# Nanobody replacements at the helical face of PhnH

The nanobody covered a largely nonpolar helical face of PhnH, a protein of the bacterial phosphonate C-P lyase system, along with the strands and loops around it. All structures were computed, and every statement about binding came from a prediction rather than a measurement.

Target sequence: MSEVTDQDLQAWGPQRQQGVFRQLMRAFSFPGRIETLAGDAALTQTLATLVDSEVTLADPQQLIDALTRQRLQTRMAGAERAQFIVADGGLPPAFEPSLGTLESPELGATILLQVAKLGEGAAWQLSGPGIAASQSLAIAGLDPAWIARRRCWNEGFPLGVDLILIDRSRVLALPRTTSITPVTRITAQGEQ

Starting nanobody: QVQLQESGGGLVQAGGSLRLSCAASGNVFGIVFMGWYRQAPGKEREFVASILMYKMKNYADSVKGRFTISRDNAKNTVYLQMNSLKPEDTAVYYCAVPLMGEEPTGDEDYYWGQGTQVTVSS

Co-folded model of the target and the binder:
Amino acid sequence: MSEVTDQDLQAWGPQRQQGVFRQLMRAFSFPGRIETLAGDAALTQTLATLVDSEVTLADPQQLIDALTRQRLQTRMAGAERAQFIVADGGLPPAFEPSLGTLESPELGATILLQVAKLGEGAAWQLSGPGIAASQSLAIAGLDPAWIARRRCWNEGFPLGVDLILIDRSRVLALPRTTSITPVTRITAQGEQ
Amino acid sequence: QVQLQESGGGLVQAGGSLRLSCAASGNVFGIVFMGWYRQAPGKEREFVASILMYKMKNYADSVKGRFTISRDNAKNTVYLQMNSLKPEDTAVYYCAVPLMGEEPTGDEDYYWGQGTQVTVSS
């Protein structure tokens, strides 16, 4: 049923990678904006676009299948040192990522969090660069400890981590500059 | 607002190398993307290279393997190392960042530098 040939090979095609890179640029420029990738292999396409032999990757929960890991040709590292980390967003964080340094804040990890579904579930309020006033975002299958720990990791700007949330076919980004708070319920008159 | 300042252009013989710099200043918090573009006389501006989140790189097919985008330790400065230069690389090179809060759909959706001339003689 599931074939690993054509869809997996398309993730490494130059035209596909350039398209996904453009979608990631939009996602990072407009945090919380959901980008829909082709097909239903959003994690593989994101990895194929961002990760190669010049970067390090951690996959502490073995979310990446062996063929994909081989094709990435990246160096594996522990989660505390890796530039990119893949993690199950439905479980609480179980590692302390690199936050970078003042002279090299880019060494702060980019964490690819798998979630059940973007656009449904618990609601969050976003604000910061790339967001006009504030924006609502719903996420299903995200343990809220990720948001709490992210706030701690990002307290010492420009140090911190950046998140890419990924479901089956879609992605969005939460750069370290984005403020995230739970949605506060409003009265029945202002309830939407 | 963001200000961008390009430098490093000049005249070079074919096969030579140049390094361009782009320094960003002003309201630079939240800048996640910096790109290099070029415009030859009588042609439209075209994409050359970009860096997302200071570490994720993308290149136009015409420059892959010859050009390298990088970031140094100085904040908000990116470089374009241009090797094996050809006469068709002759252009004004511009650094750009997207405007905040708007989807990039054209030149008016970016902050642009004033450009630096690169001339490659045969």

Numbering ran sequentially along each chain, with no antibody scheme. At the start, the binder's CDR1 and CDR2 loops lay over target Phe21, Leu24, Met25 and Phe28, while CDR3 reached target Phe30 and Arg33. Each mutant was made from the running best and compared with it. Replaced residues always belong to the binder.

## Leu52Tyr and Tyr54Lys

These two CDR2 replacements gave a large predicted loss and were dropped. Leu52 had nestled among target Phe21, Leu24, Met25 and Phe28, while Tyr54 had only grazed target Glu106. The mutant could not be placed reliably, so its contacts were unknown.

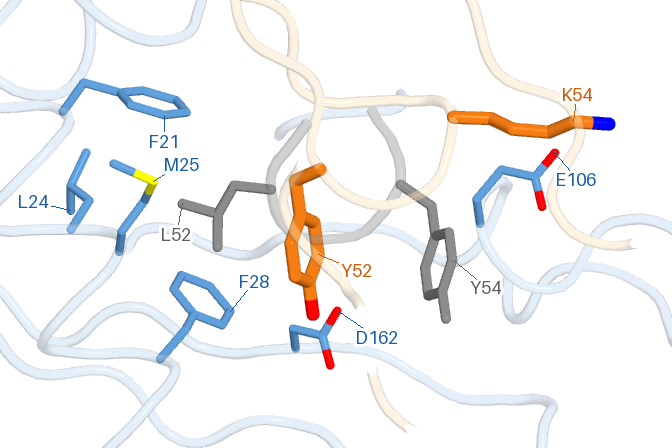
Leu52Tyr and Tyr54Lys near target Phe21, Met25, Phe28 and Glu106, with old side chains gray, new ones orange and target residues blue. Dashes in these pictures mark polar contacts in a single prediction; the discussion ignores those that don't recur across predictions.

## Leu52Tyr, Pro104Met and Tyr110Leu

Predicted affinity was far lower, and the starting design stayed. In CDR3, Pro104 had rested on target Phe30 and Tyr110 had brushed Met25. Again no trustworthy pose emerged. Both mutants so far carried Tyr52, suggesting that a bulky, polar-tipped ring fitted poorly in leucine's nonpolar site, although neither tested it alone.

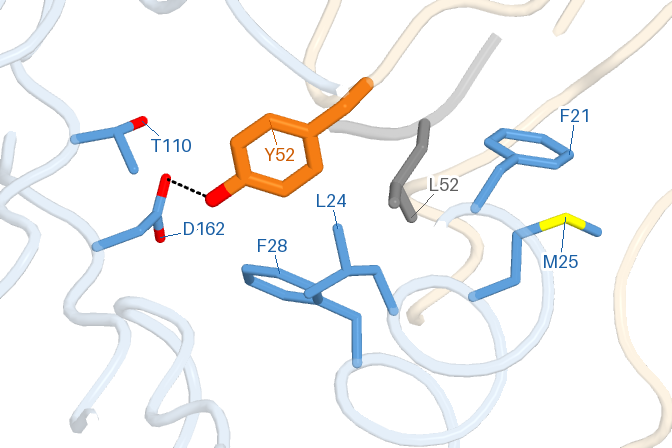
Leu52Tyr beside target Phe21, Leu24, Met25 and Phe28.

## Asn58Leu and Tyr110Phe

This pair brought a large predicted gain and became the running best. In CDR2, Asn58 had touched only target Phe21; leucine also reached Gln17 and Gln18, and binder Met56 joined it on Phe21. Phe110 held no persistent contact. Better nonpolar cover of Phe21 was a plausible cause, but the two replacements were not separated.

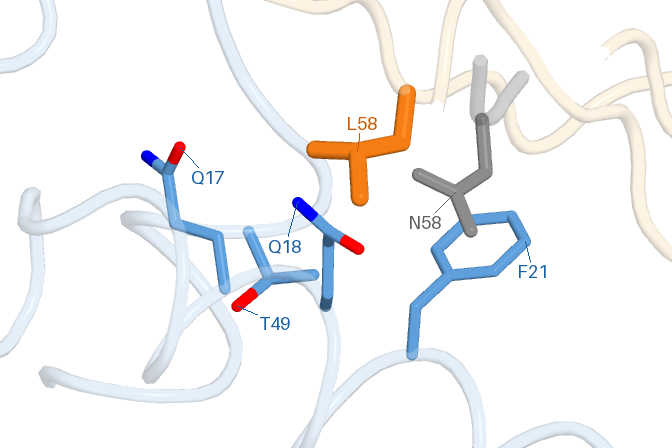
Asn58Leu beside target Gln17, Gln18 and Phe21.

## Leu58Tyr

This mutant was expected to be a much weaker binder, so leucine stayed. Tyrosine kept leucine's partners, reached target Thr49 and hydrogen-bonded to the Gln18 backbone. However, binder Phe47, Lys55 and Met56 lost their packing on target Gln18, Phe84 and Phe21, respectively. The ring may have made room for itself at its neighbors' expense.

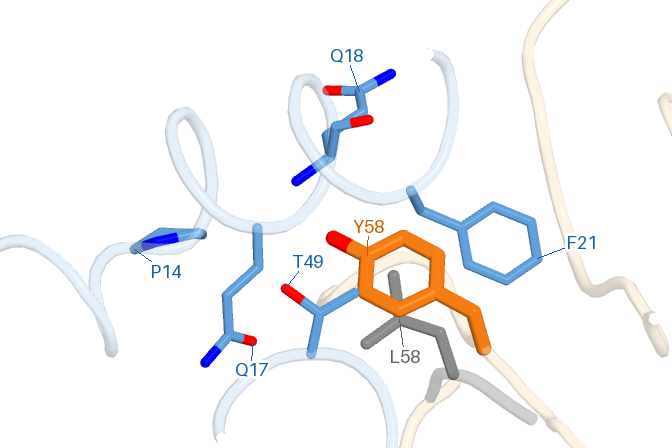
Leu58Tyr beside target Gln17, Gln18, Phe21 and Thr49.

## Gly106Ser

Predicted affinity was essentially unchanged, and glycine was retained. Neither residue made lasting contact with the target from this CDR3 position.

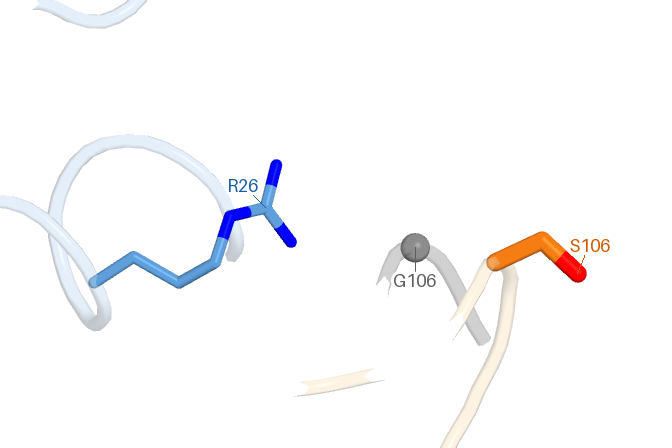
Gly106Ser with target Arg26.

## Lys55Ser

The prediction stayed about level, and the replacement was not kept. In CDR2, Lys55 had hydrogen-bonded to target Thr110 and the backbones of Gln83 and Gly108, whereas serine merely grazed Glu106. Binder Met56 left target Phe21, but binder Tyr54 picked up target Arg176 and binder Glu103 reached target Arg26, perhaps offsetting the losses.

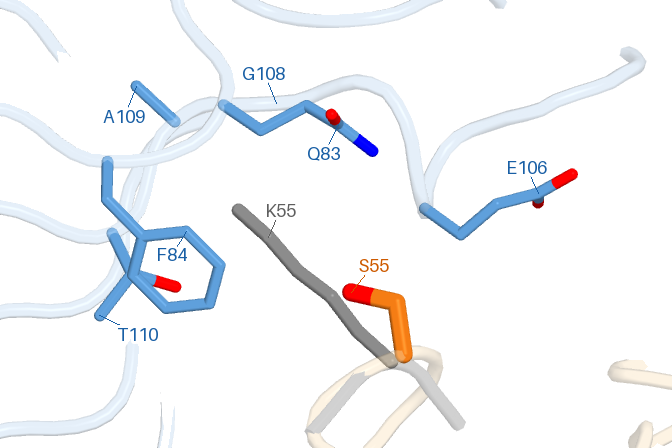
Lys55Ser near target Gln83, Glu106, Gly108 and Thr110.

## Pro104Phe

Neither a gain nor a loss was predicted, so proline remained. Phenylalanine kept proline's contacts with target Arg26 and Phe30 and added Met25, without evident benefit.

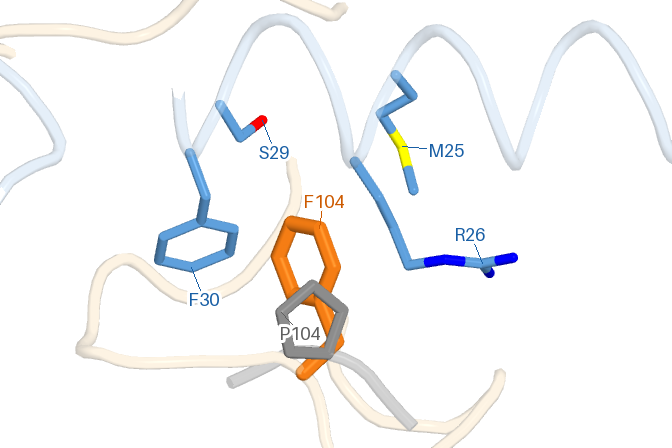
Pro104Phe beside target Met25, Arg26 and Phe30.

## Pro98Leu, Met100Tyr and Glu102Thr

These CDR3 replacements produced a predicted gain, and all three were carried forward. Met100 had lacked a steady partner, but tyrosine lay against target Phe28, Ser29 and Pro129. Thr102 traded glutamate's faint contact with target Phe30 for a backbone hydrogen bond to Ser29, and binder Leu99 and Gly101 also bonded to that serine through their backbones. Leu98 touched target Met25 more lightly than proline had. The loop appeared to settle around Ser29, though no single replacement could be credited.

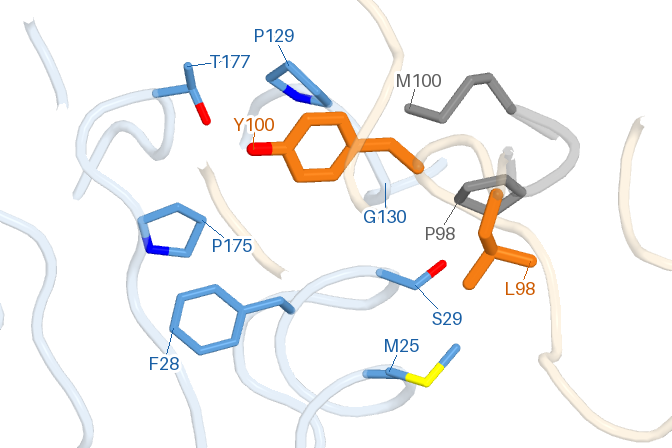
Met100Tyr and Pro98Leu near target Met25, Phe28, Ser29 and Pro129, with the old binder laid onto the new pose.

## Leu58Asn, Tyr100Met and Thr102Pro

A large predicted loss followed, and the running best stood. Asn58 hydrogen-bonded to target Gln18 but no longer packed on it or Gln17. Met100 kept target Pro129 and reached Pro175, leaving Phe28 and Ser29. Pro102, which has no backbone NH, lost threonine's bond to target Ser29, and bonds from binder Leu99 and Gly101 went too. Changes in either loop could have contributed.

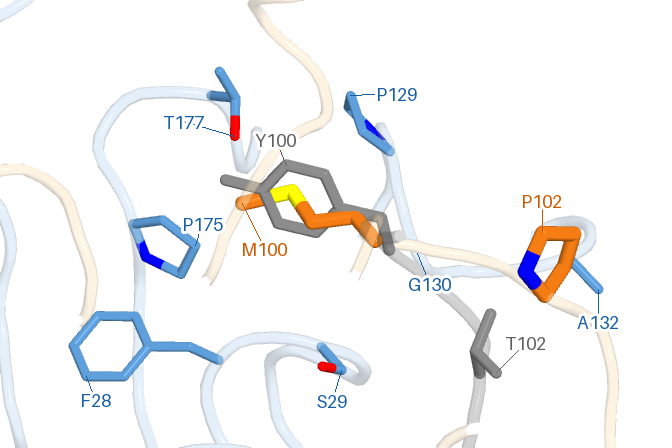
Tyr100Met and Thr102Pro near target Phe28, Ser29, Pro129 and Pro175.

## Lys55Ser with the altered CDR3

On this background, the mutant was expected to be a stronger binder and became the running best. Serine again gave up lysine's hydrogen bonds, only skimming target Glu106 and Thr110. Meanwhile, binder Met53 gained target Pro175, and binder Tyr54 gained target Pro105 and Arg176. The shorter side chain may have let CDR2 sit closer, with a benefit that depended on the rest of the binder.

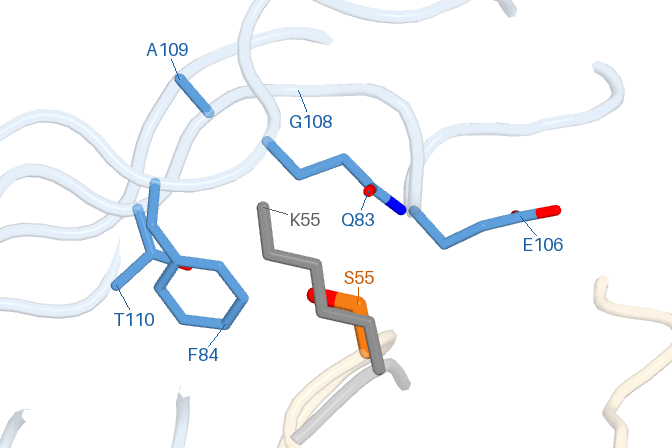
Lys55Ser near target Phe84, Glu106, Gly108 and Thr110.

## Thr105Glu

Predicted affinity hardly moved, and threonine stayed in CDR3. It had brushed target Arg22, whereas glutamate formed a salt bridge with Arg26. Such a pairing may only repay the cost of removing water from the charges.

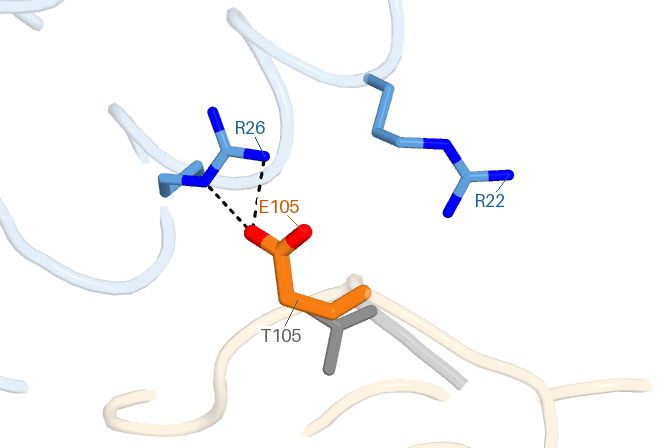
Thr105Glu near target Arg22 and Arg26.

## Leu58Met and Thr102Ser

The pair was predicted to bind about equally well and was not adopted. Methionine preserved leucine's packing on target Gln18 and Phe21 and added Gln17, while serine preserved the backbone bond to Ser29. Both replacements were chemically conservative.

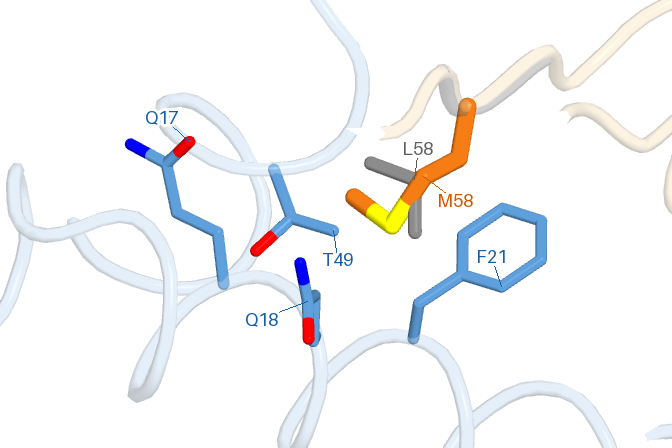
Leu58Met beside target Gln17, Gln18 and Phe21.

## Tyr54Trp, Leu58Gly and Tyr100Phe

Predicted affinity was lower, so all three were discarded. Trp54 added target Phe157 and Pro158 to tyrosine's contacts, but Gly58 abandoned target Gln18 and Phe21. Phe100 packed as tyrosine had, yet lacked the hydroxyl for the hydrogen bond that Tyr100 made to target Thr177 in the running best. These losses may have outweighed the wider reach of tryptophan.

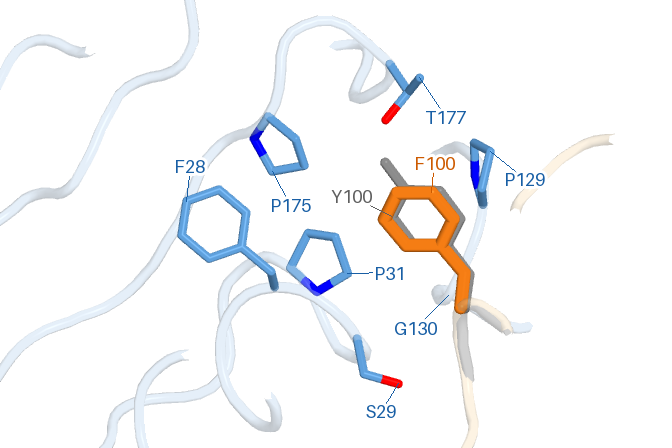
Tyr100Phe among target Phe28, Ser29, Pro31, Pro129 and Thr177.

## Ser50Thr and Tyr100Arg

This mutant was expected to be a far weaker binder and was set aside. Thr50, in CDR2, pressed more firmly on target Phe21 than serine had. Arg100 hydrogen-bonded to target Thr177 and the Phe28 backbone but lost the ring's packing on Phe28 and Pro31. Binder Val32 and Leu99 also let go of target Ser29. Hydrogen bonding seemed a poor substitute for the ring, though Thr50 may have shared responsibility.

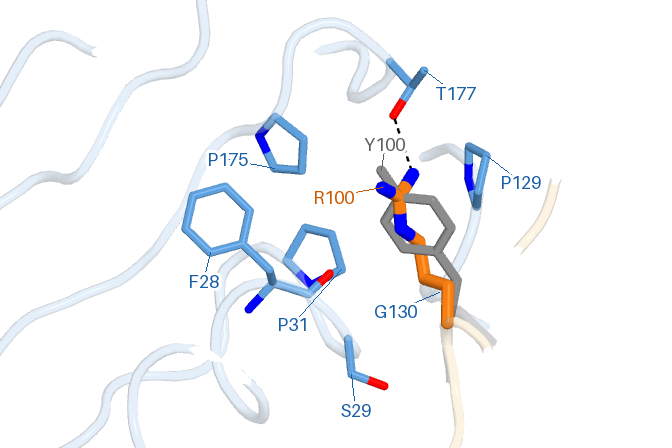
Tyr100Arg among target Phe28, Ser29, Pro31, Pro129 and Thr177.

## Leu58Ile and Tyr100Trp

The result was a large predicted loss, leaving the running best in place. Ile58 kept target Phe21 but exchanged Gln18 for Leu50. Trp100 retained tyrosine's packing and added target Gly130, without the Thr177 bond. These modest contact changes did not readily explain the size of the loss.

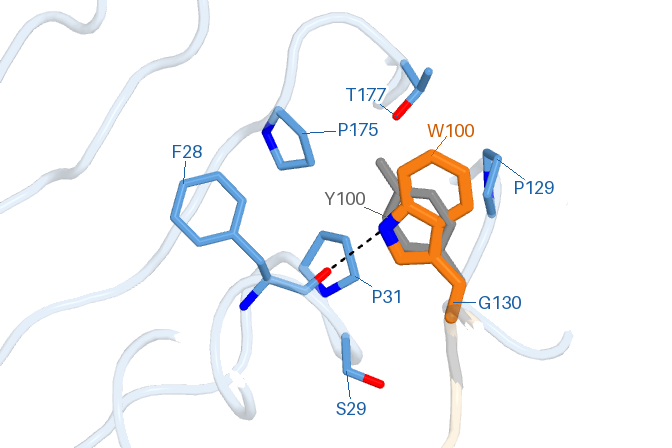
Tyr100Trp among target Phe28, Pro31, Pro129, Gly130 and Thr177.

## Leu52Met and Tyr54Val

Predicted affinity was lower, and neither replacement was kept. Met52 touched the same target residues as leucine. Val54 retained only target Glu106, losing Pro105 and Arg176. The missing ring was the more visible explanation, although a poorer fit of methionine could not be excluded.

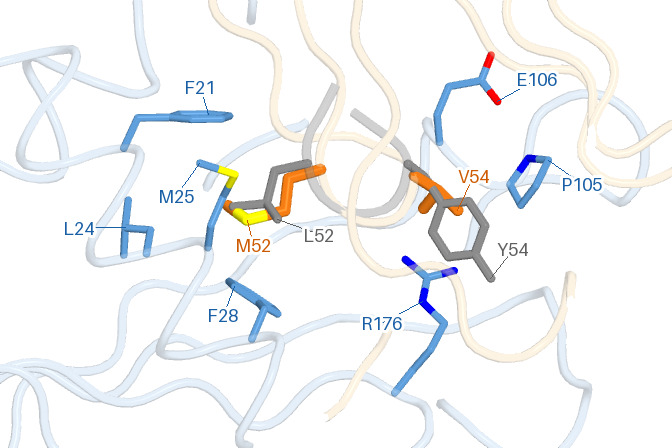
Leu52Met and Tyr54Val near target Phe21, Phe28, Pro105, Glu106 and Arg176.

## The resulting design

The best design overall carried Lys55Ser, Asn58Leu, Pro98Leu, Met100Tyr, Glu102Thr and Tyr110Phe. It was expected to be a much stronger binder than the starting nanobody, and its interface was modelled with confidence.

Final nanobody: QVQLQESGGGLVQAGGSLRLSCAASGNVFGIVFMGWYRQAPGKEREFVASILMYSMKLYADSVKGRFTISRDNAKNTVYLQMNSLKPEDTAVYYCAVLLYGTEPTGDEDFYWGQGTQVTVSS

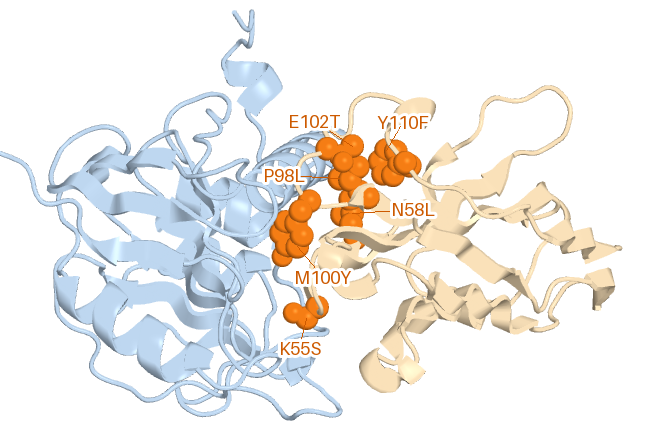
The whole final complex, with the target pale blue, the binder pale orange and side chains that differ from the start as orange spheres.

## What PhnH wants from a binder

The predictions favored nonpolar cover of target Phe21, Leu24, Met25 and Phe28, supplied by binder Val32, Phe33, Leu52, Met53, Met56 and Leu58. Position 58 suited leucine and tolerated methionine. Nearby, they favored small Ser55 once CDR3 had changed, with an aromatic ring at 54 against target Pro105 and Arg176.

In CDR3, they favored Tyr100, which combined packing on target Phe28, Pro31 and Pro129 with a hydrogen bond to Thr177. Threonine or serine at 102 fitted the backbone bonding around target Ser29, and binder Glu103 paired with target Arg26 and Arg33.

The clearest replacement to avoid was tyrosine at 58. Tyrosine at 52, proline at 102 and departures from Tyr100 also accompanied predicted losses, though always alongside other replacements. Added bulk at 104 and added charge at 105 made new contacts without a predicted gain.